Step-by-step redesign of a nanobody against a bacterial acylphosphatase

The most distinctive residue of this site is an arginine near the end of a target helix, where the helix gives way to a loop. It belongs to acylphosphatase from Gammaproteobacteria, a small enzyme that cleaves acyl phosphates. The binder is a nanobody, and both chains are numbered sequentially as shown. Each structure and each outcome below is a computer model's reading of the interface, not a laboratory measurement.

Target sequence: MRALRFAVFGRVQGVGFRAFTRRVALRHSLVGWARNCSDGSVDILLVGDRETIEKARADILRGPALSRVERSAALPTPTALPTSDFEVG

Starting nanobody: QVQLVESGGGLVQPGGSLRLSCVASGFTLTFLLDNWFRQAPGKEREFVAGVFKTGSKTYYADSVKGRFTVSRDDAKNTVYLQMNSLKPEDTGVYYCKRLSADIEEPLWGQGTQVTVSS

Structure prediction before any mutation:
């Protein structure tokens, strides 16, 4: 099991980005979260196999039709990892 | 509205077997992750087993590895839990929790009682 946490920036809130991220993650057999942040970014955690995480991240960065991902940045991974859910927050 | 219905619980002696089923009724949904949880009296609900749609990848709590097998049948929109070599500590209410591509909220069943006792 591996974890990757990153923030995405751009036009990423209010455009269906978190729901899109959830669908991509679950279709790649990943759990985690997608949470809106007060600075306009989305905080994303992916937990699962490393290769699957890399593929999911690539798909997530394309984003849904109304979004525009301008950049992303790595974040520290949490000590407690989700095991059975993908939270949208 | 979509309902999840668990079945297959019951009373069984130690060393016995049960097969639980969880079927979704109502609208046809695509489920991406199917989980089983259990709760013994006076204890918190705990994860038991899960299976992803993609690749049928499975996960198990350490306490059930080698004894329980989770599986899914997409044609029947059903997830199963085969429980072998049952122990008294497996006693509890078993719930399915299913995550759909179509609805963001997880769906929970009402639970089915499993009692393992001499």
């Amino acid at each position: 099991m591996r974890a990757l946490r990153f923030a995405v920036f751009g036009r990423v809130q209010g455009v269906g980005f978190r729901a899109f991220t959830r669908r991509v993650a679950l279709r790649h057999s990943l759990v985690g979260w997608a949470r809106n942040c007060s600075d306009g970014s989305v905080d994303i955690l992916l937990v699962g196999d490393r290769e699957t995480i890399e593929k999911a991240r690539a798909d997530i960065l394309r984003g849904p039709a109304l979004s525009r991902v301008e950049r992303s940045a790595a974040l520290p991974t949490p000590t407690a990892l989700p095991t059975s859910d993908f939270e949208v927050g | 509205q979509v309902q999840l219905v668990e079945s297959g619980g019951g009373l069984v002696q130690p060393g016995g077997s049960l097969r639980l089923s969880c079927v979704a009724s109502g609208f046809t949904l695509t489920f991406l992750l199917d989980n089983w949880f259990r709760q013994a009296p006076g204890k918190e609900r705990e994860f038991v087993a899960g299976v992803f749609k993609t690749g049928s990848k499975t996960y198990y709590a350490d306490s059930v590895k080698g004894r329980f097998t989770v599986s899914r049948d997409d044609a029947k929109n059903t997830v199963y839990l085969q429980m072998n070599s049952l122990k008294p500590e497996d006693t509890g209410v078993y719930y399915c929790k299913r995550l759909s591509a179509d609805i963001e909220e997880p769906l929970w069943g009402q639970g089915t009682q499993v009692t393992v006792s001499s």

That arginine is the target's R27. In the starting model, the binder's L32 (CDR1) lay against it and the neighboring L26, while the side chain of T54 (CDR2) hydrogen-bonded to its backbone. Nearby, F52 (CDR2) covered the target loop S29, L30 and V31. The CDR3 residues S100, I103 and E104 made backbone hydrogen bonds to R22, and K97 formed a salt bridge with D85. From CDR1, the side chain of N35 hydrogen-bonded to the backbone of S84.

1. The first step made the change A101K in CDR3, and the variant ranked far lower than the starting design, which stayed the incumbent. A101 had only light contact with the target's R22, R23 and R27. With lysine there, the model no longer settled on a trustworthy placement. A likely reason is charge: the change brought a positive side chain toward three arginines.

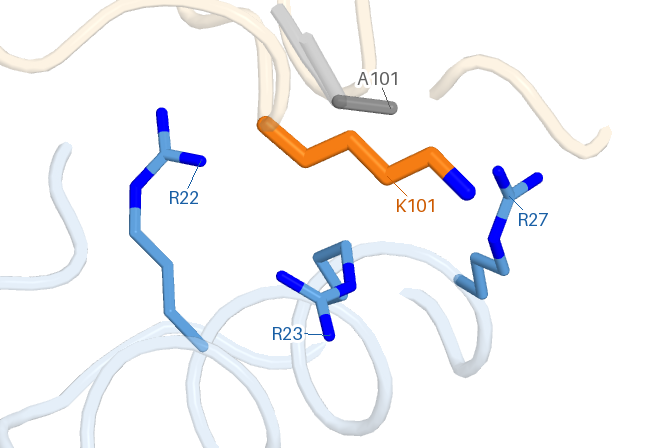
Close-up of A101K, laid onto the earlier design's pose, with the old side chain in gray, the new one in orange and target residues R22, R23 and R27 in blue. These views use one predicted model apiece and draw its polar contacts as dashes; the text counts only contacts that most of the models share.

2. The next step paired two CDR2 changes, F52W/T54V, and came out level with the incumbent in the prediction, so neither was carried forward. W52 kept the contacts of F52 with S29, L30 and V31 and added L26. V54 lost the hydrogen bonds T54 had made to R27 and S29, keeping only a slight touch on S29. Perhaps the larger aromatic surface offset the lost polar contacts, but the pair was never separated.

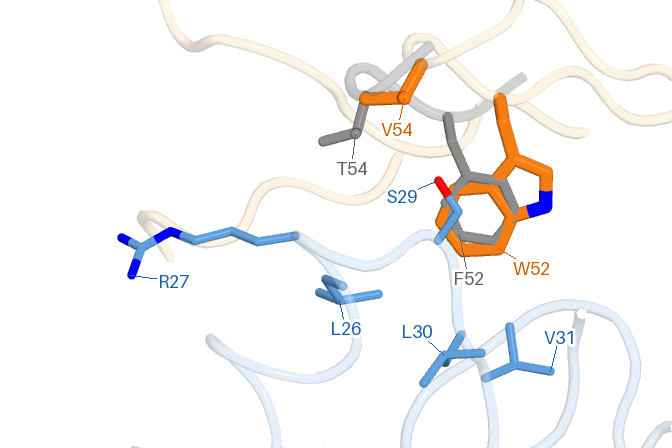
Close-up of F52W/T54V, with target residues L26, R27, S29, L30 and V31.

3. I103V, a change in CDR3, underperformed the incumbent in silico and was dropped. The backbone of I103 had hydrogen-bonded to the target's R22; V103 merely grazed that residue. The binder's L33 also lost its contact with S84. Valine is slightly smaller than isoleucine, which may have loosened the fit, though the contacts alone don't establish this.

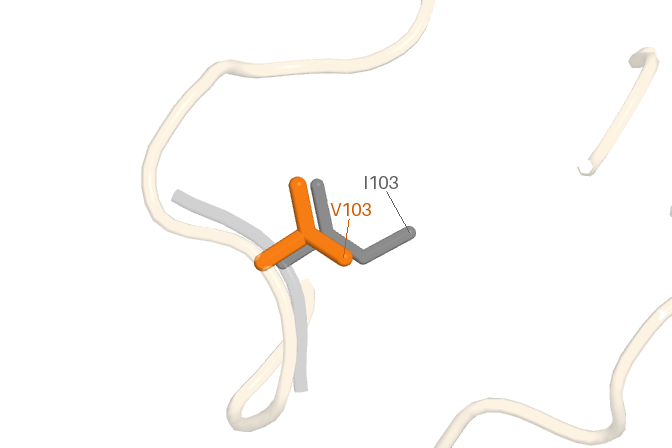
Close-up of I103V, with no target residue close enough to be drawn.

4. The fourth step joined L32E in CDR1 to S100D in CDR3, and the double change ranked lower than the incumbent, which was kept. E32 still lay against L26 and R27 and gained a salt bridge with R27. D100 kept the backbone hydrogen bond to R22 that S100 had made. Elsewhere, L99 let go of L26 and E104 lost its backbone hydrogen bond to R22. One inference is that a charged residue suited the greasy L26 less well than leucine did, whatever it gained at R27.

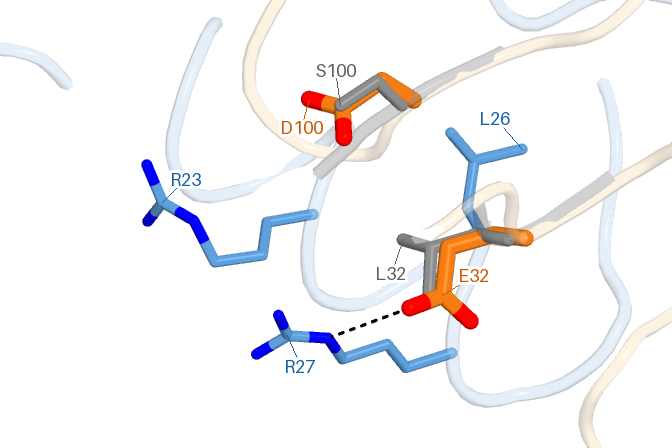
Close-up of L32E/S100D, with target residues R23, L26 and R27.

5. L32P put proline at the same CDR1 position, and it fell far behind the incumbent in the prediction. The design was not carried forward. L32 had covered L26 and R27, but with P32 no reliable arrangement of the two proteins emerged. Proline restricts the backbone, which may have disturbed the loop.

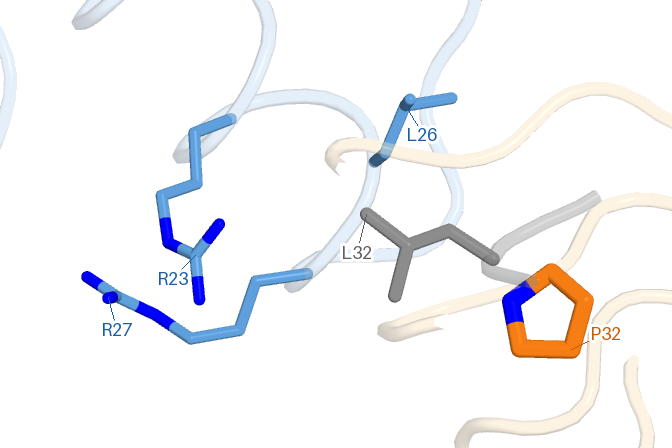
Close-up of L32P, with target residues R23, L26 and R27.

6. In L33I, one CDR1 leucine became isoleucine, and this variant too ranked far below the incumbent, which remained in place. L33 had rested on the target's L26 and S84. With I33 the model lost confidence in the binding mode. The two side chains are equally greasy and similar in size, so the contacts don't explain so large a drop.

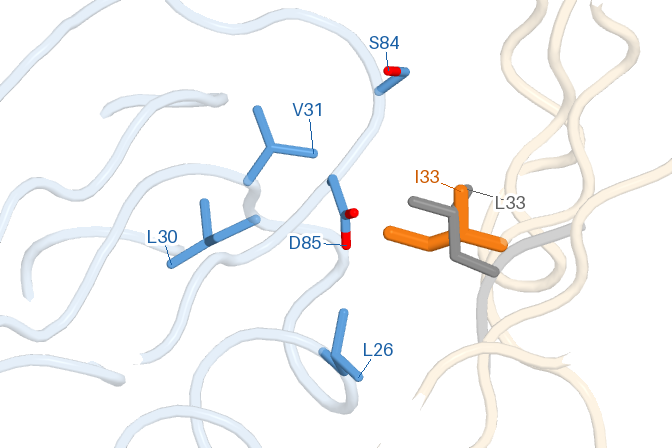
Close-up of L33I, with target residues L26, L30, V31, S84 and D85.

7. Y59R, at the edge of CDR2, outperformed the incumbent in silico and became the new incumbent. Y59 had rested on the target's M1. R59 instead lay against T83, with its side chain hydrogen-bonding to that residue's backbone. The likely gain was a polar contact that the tyrosine had not been making.

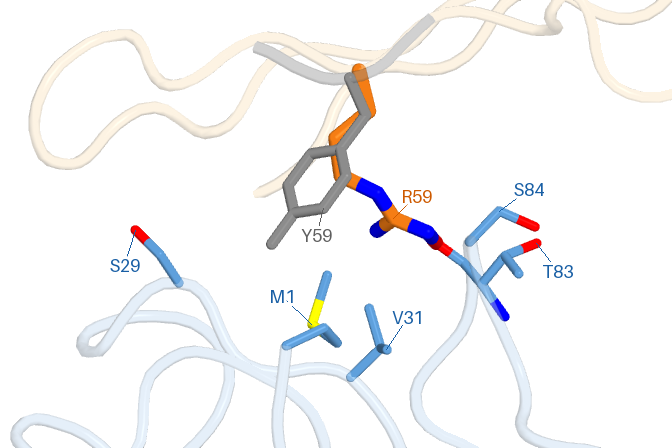
Close-up of Y59R, with target residues M1, S29, V31, T83 and S84.

8. The eighth step combined L33A in CDR1 with E104P in CDR3 and came out behind the incumbent in the prediction, so R59 stayed without them. A33 kept only a faint contact with L26 and none with S84. P104 gave up the contact E104 had made with A19 and just brushed R22. K97 gained a hydrogen bond to S84, which did not rescue the pair. Alanine's small size probably left L26 less well covered, but the share of each change is unknown.

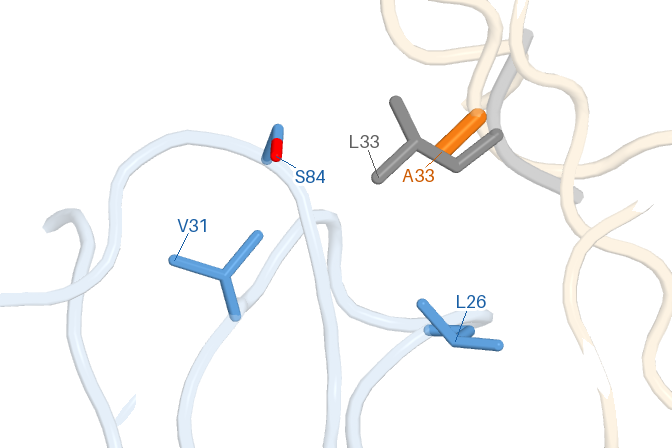
Close-up of L33A, with target residues L26, V31 and S84.

9. Two CDR2 changes, F52Q/K57R, were tried together, and the result ranked far lower than the incumbent, which was retained. F52 had covered S29, L30 and V31, while K57 had formed a salt bridge with D49. Neither new residue could be placed with confidence. Since arginine keeps lysine's positive charge, the loss of the greasy aromatic ring is the likelier culprit, though the step did not isolate it.

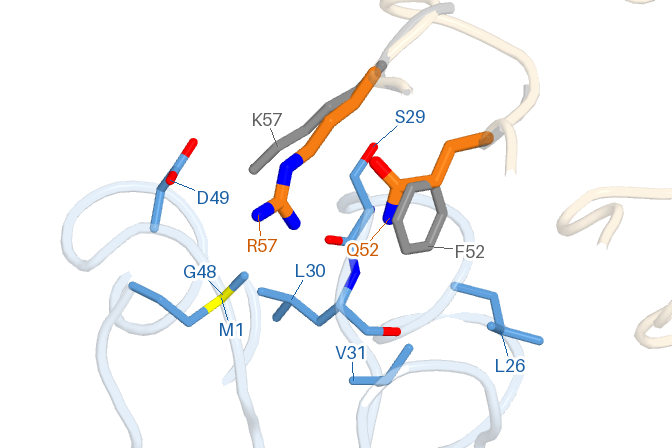
Close-up of F52Q/K57R, laid onto the earlier design's pose, with target residues M1, L26, S29, L30, V31, G48 and D49.

10. Four changes arrived at once in L32F/K57R/S100Y/E104M, and the design underperformed the incumbent by a wide margin in silico. None was kept. F32 still lay against L26 and R27, and Y100 retained the backbone hydrogen bond to R22. R57 touched D49 without the salt bridge that K57 had made, and M104 traded contact with A19 for a slight touch on R22. These modest losses don't account for the size of the fall, and no single change can be blamed.

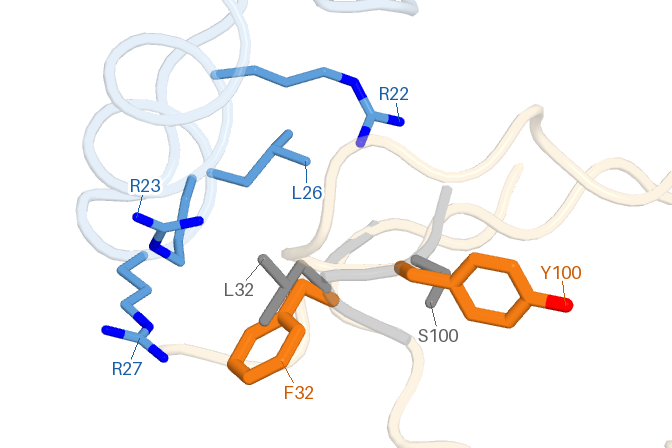
Close-up of L32F/S100Y, with target residues R22, R23, L26 and R27.

11. K57D reversed the charge at that CDR2 position, and on its own it ranked lower than the incumbent, which therefore kept its lysine. K57 had paired with the target's D49; D57 rested on S29 instead. Losing an attraction between opposite charges is a plausible reason for the drop.

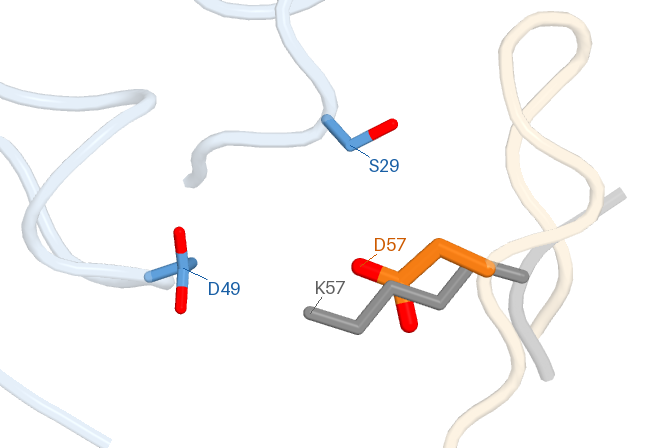
Close-up of K57D, with target residues S29 and D49.

12. The CDR3 pair A101E/E104Q came out ahead of the incumbent in the prediction, and both changes were carried forward. E101 formed a salt bridge with R27 and lay against R23, where A101 had made only light contact. Q104 left A19, rested on V88 and made a backbone hydrogen bond to R22. K97 also gained a hydrogen bond to S84. An acid among arginines makes sense by charge, and the failure of lysine at 101 fits that reading, but the two changes were not tested apart.

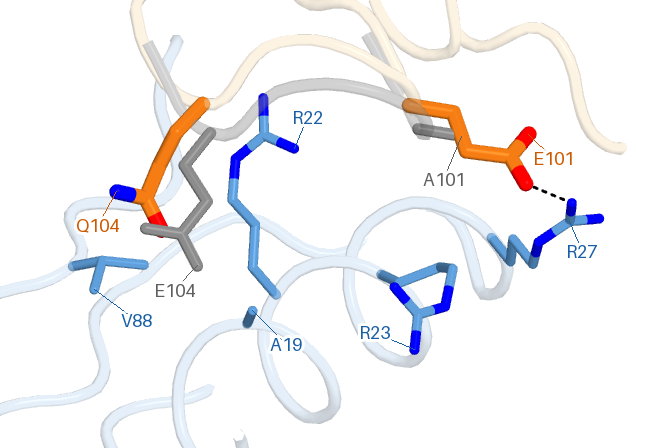
Close-up of A101E/E104Q, with target residues A19, R22, R23, R27 and V88.

13. L33Y/K57D/R59I/Q104E changed four positions together, and the combination ranked higher than the incumbent and replaced it. Y33 rested on V31 and S84, and its side chain hydrogen-bonded to the backbone of T83, whereas L33 had touched L26 and S84. D57 gave up the salt bridge with D49 but hydrogen-bonded to S29. I59 only skimmed M1 and T83, and E104 stayed against V88 without the backbone hydrogen bond to R22. T54 lost its contacts with R27 and S29. Tyrosine's mix of aromatic surface and polar hydroxyl may have helped, but the step credits no one change.

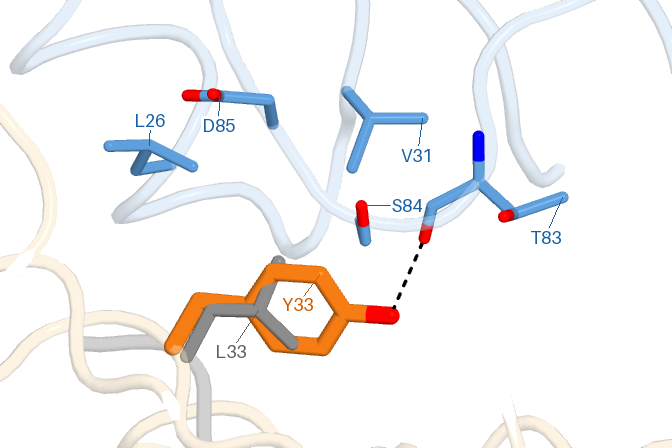
Close-up of L33Y, with target residues L26, V31, T83, S84 and D85.

14. With L32F/Y33T/E101D/I103F, the variant fell far behind the incumbent in the prediction and was set aside. The incumbent's L32 covered L26 and R27, Y33 reached V31, T83 and S84, E101 held R27 through a salt bridge, and the backbone of I103 bonded to R22. None of the replacements had a dependable position. Threonine is much smaller than tyrosine and has no ring, which may have contributed, but four changes leave the cause open.

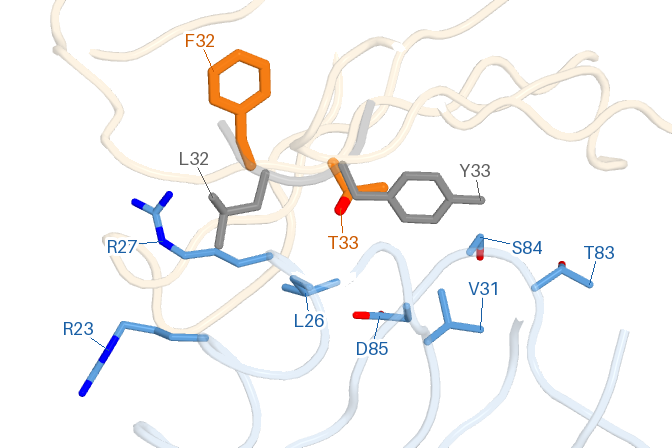
Close-up of L32F/Y33T, laid onto the earlier design's pose, with target residues R23, L26, R27, V31, T83, S84 and D85.

15. L32I/Y33D/N35L/K53R altered three CDR1 positions and one in CDR2, and this design also ranked far below the incumbent, which was unchanged. Y33 and N35 had both made side-chain hydrogen bonds to the target's backbone, at T83 and S84 respectively, while K53 had only a marginal contact with R27. The model found no convincing placement for the variant. L35 cannot make a side-chain hydrogen bond, a plausible part of the loss, though not a separable one.

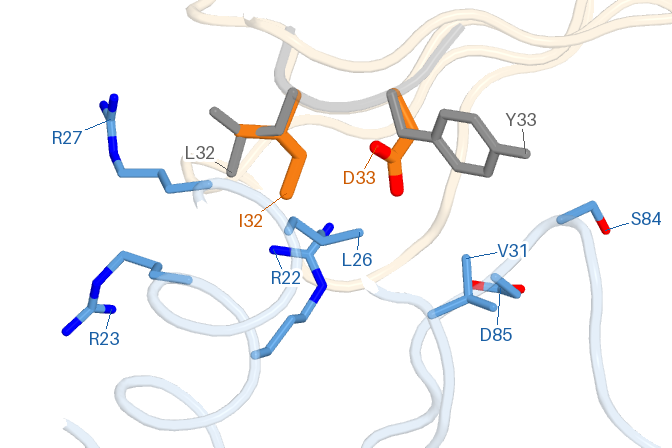
Close-up of L32I/Y33D, laid onto the earlier design's pose, with target residues R22, R23, L26, R27, V31, S84 and D85.

16. Y33A removed the tyrosine alone, and it underperformed the incumbent by a large margin in silico, so Y33 stayed. That side chain had rested on V31 and S84 and hydrogen-bonded to the backbone of T83. With A33 the modelled binding mode became uncertain. Alanine offers neither an aromatic ring nor a hydroxyl, which probably explains the loss.

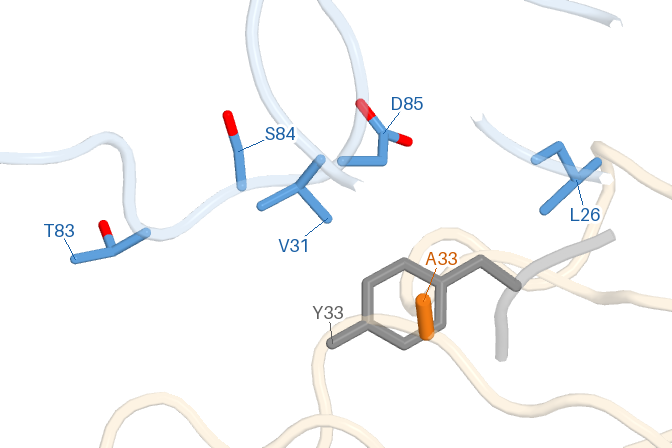
Close-up of Y33A, with target residues L26, V31, T83, S84 and D85.

The best design overall was the one from step 13, which was predicted to be far better than the start. It differs from the start by L33Y, K57D, Y59I and A101E; position 104 returned to its original glutamate.

Final nanobody: QVQLVESGGGLVQPGGSLRLSCVASGFTLTFLYDNWFRQAPGKEREFVAGVFKTGSDTIYADSVKGRFTVSRDDAKNTVYLQMNSLKPEDTGVYYCKRLSEDIEEPLWGQGTQVTVSS

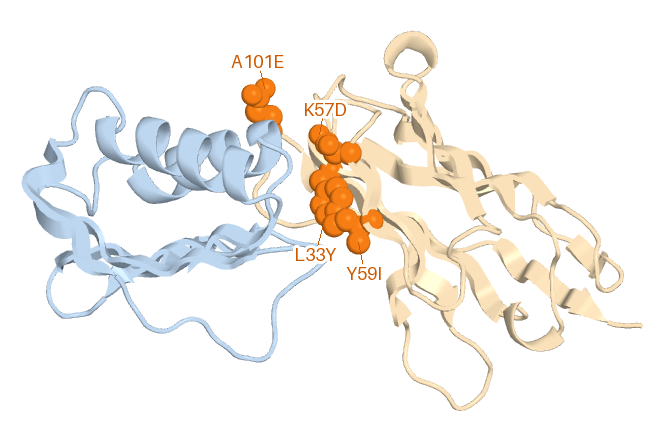
The whole final complex, with the target in pale blue, the binder in pale orange and the side chains that differ from the start as orange spheres.

What the predictions favor is a binder that meets this target's greasy patches with greasy or aromatic side chains and its arginines with an acid. At binder position 32, leucine covered L26 and R27, and every step that replaced it lost ground, although only proline was tested there alone. At 33, tyrosine is the best supported choice in the final setting, where alanine alone was far worse. Position 52 seems to want a large aromatic against S29, L30 and V31: tryptophan held level alongside another change, while glutamine failed in a pair.

In CDR3, glutamate at 101 suits R23 and R27, and lysine there is best avoided. Isoleucine at 103 was preferred to valine. K97 kept its salt bridge with D85 and N35 its hydrogen bond to S84; K97 was never varied, and N35 only within a losing group, so both are sensible to keep rather than proven essential.

Other positions depend more on context. At 57, aspartate lost to lysine when tested alone, yet it sits in the final design. At 59, arginine improved on tyrosine, yet isoleucine was accepted within a winning group. At 104, both glutamate and glutamine appeared in improved designs, while proline and methionine appeared only in weaker ones. The main things to avoid are added positive charge beside the arginines, small residues at 33 and proline at 32.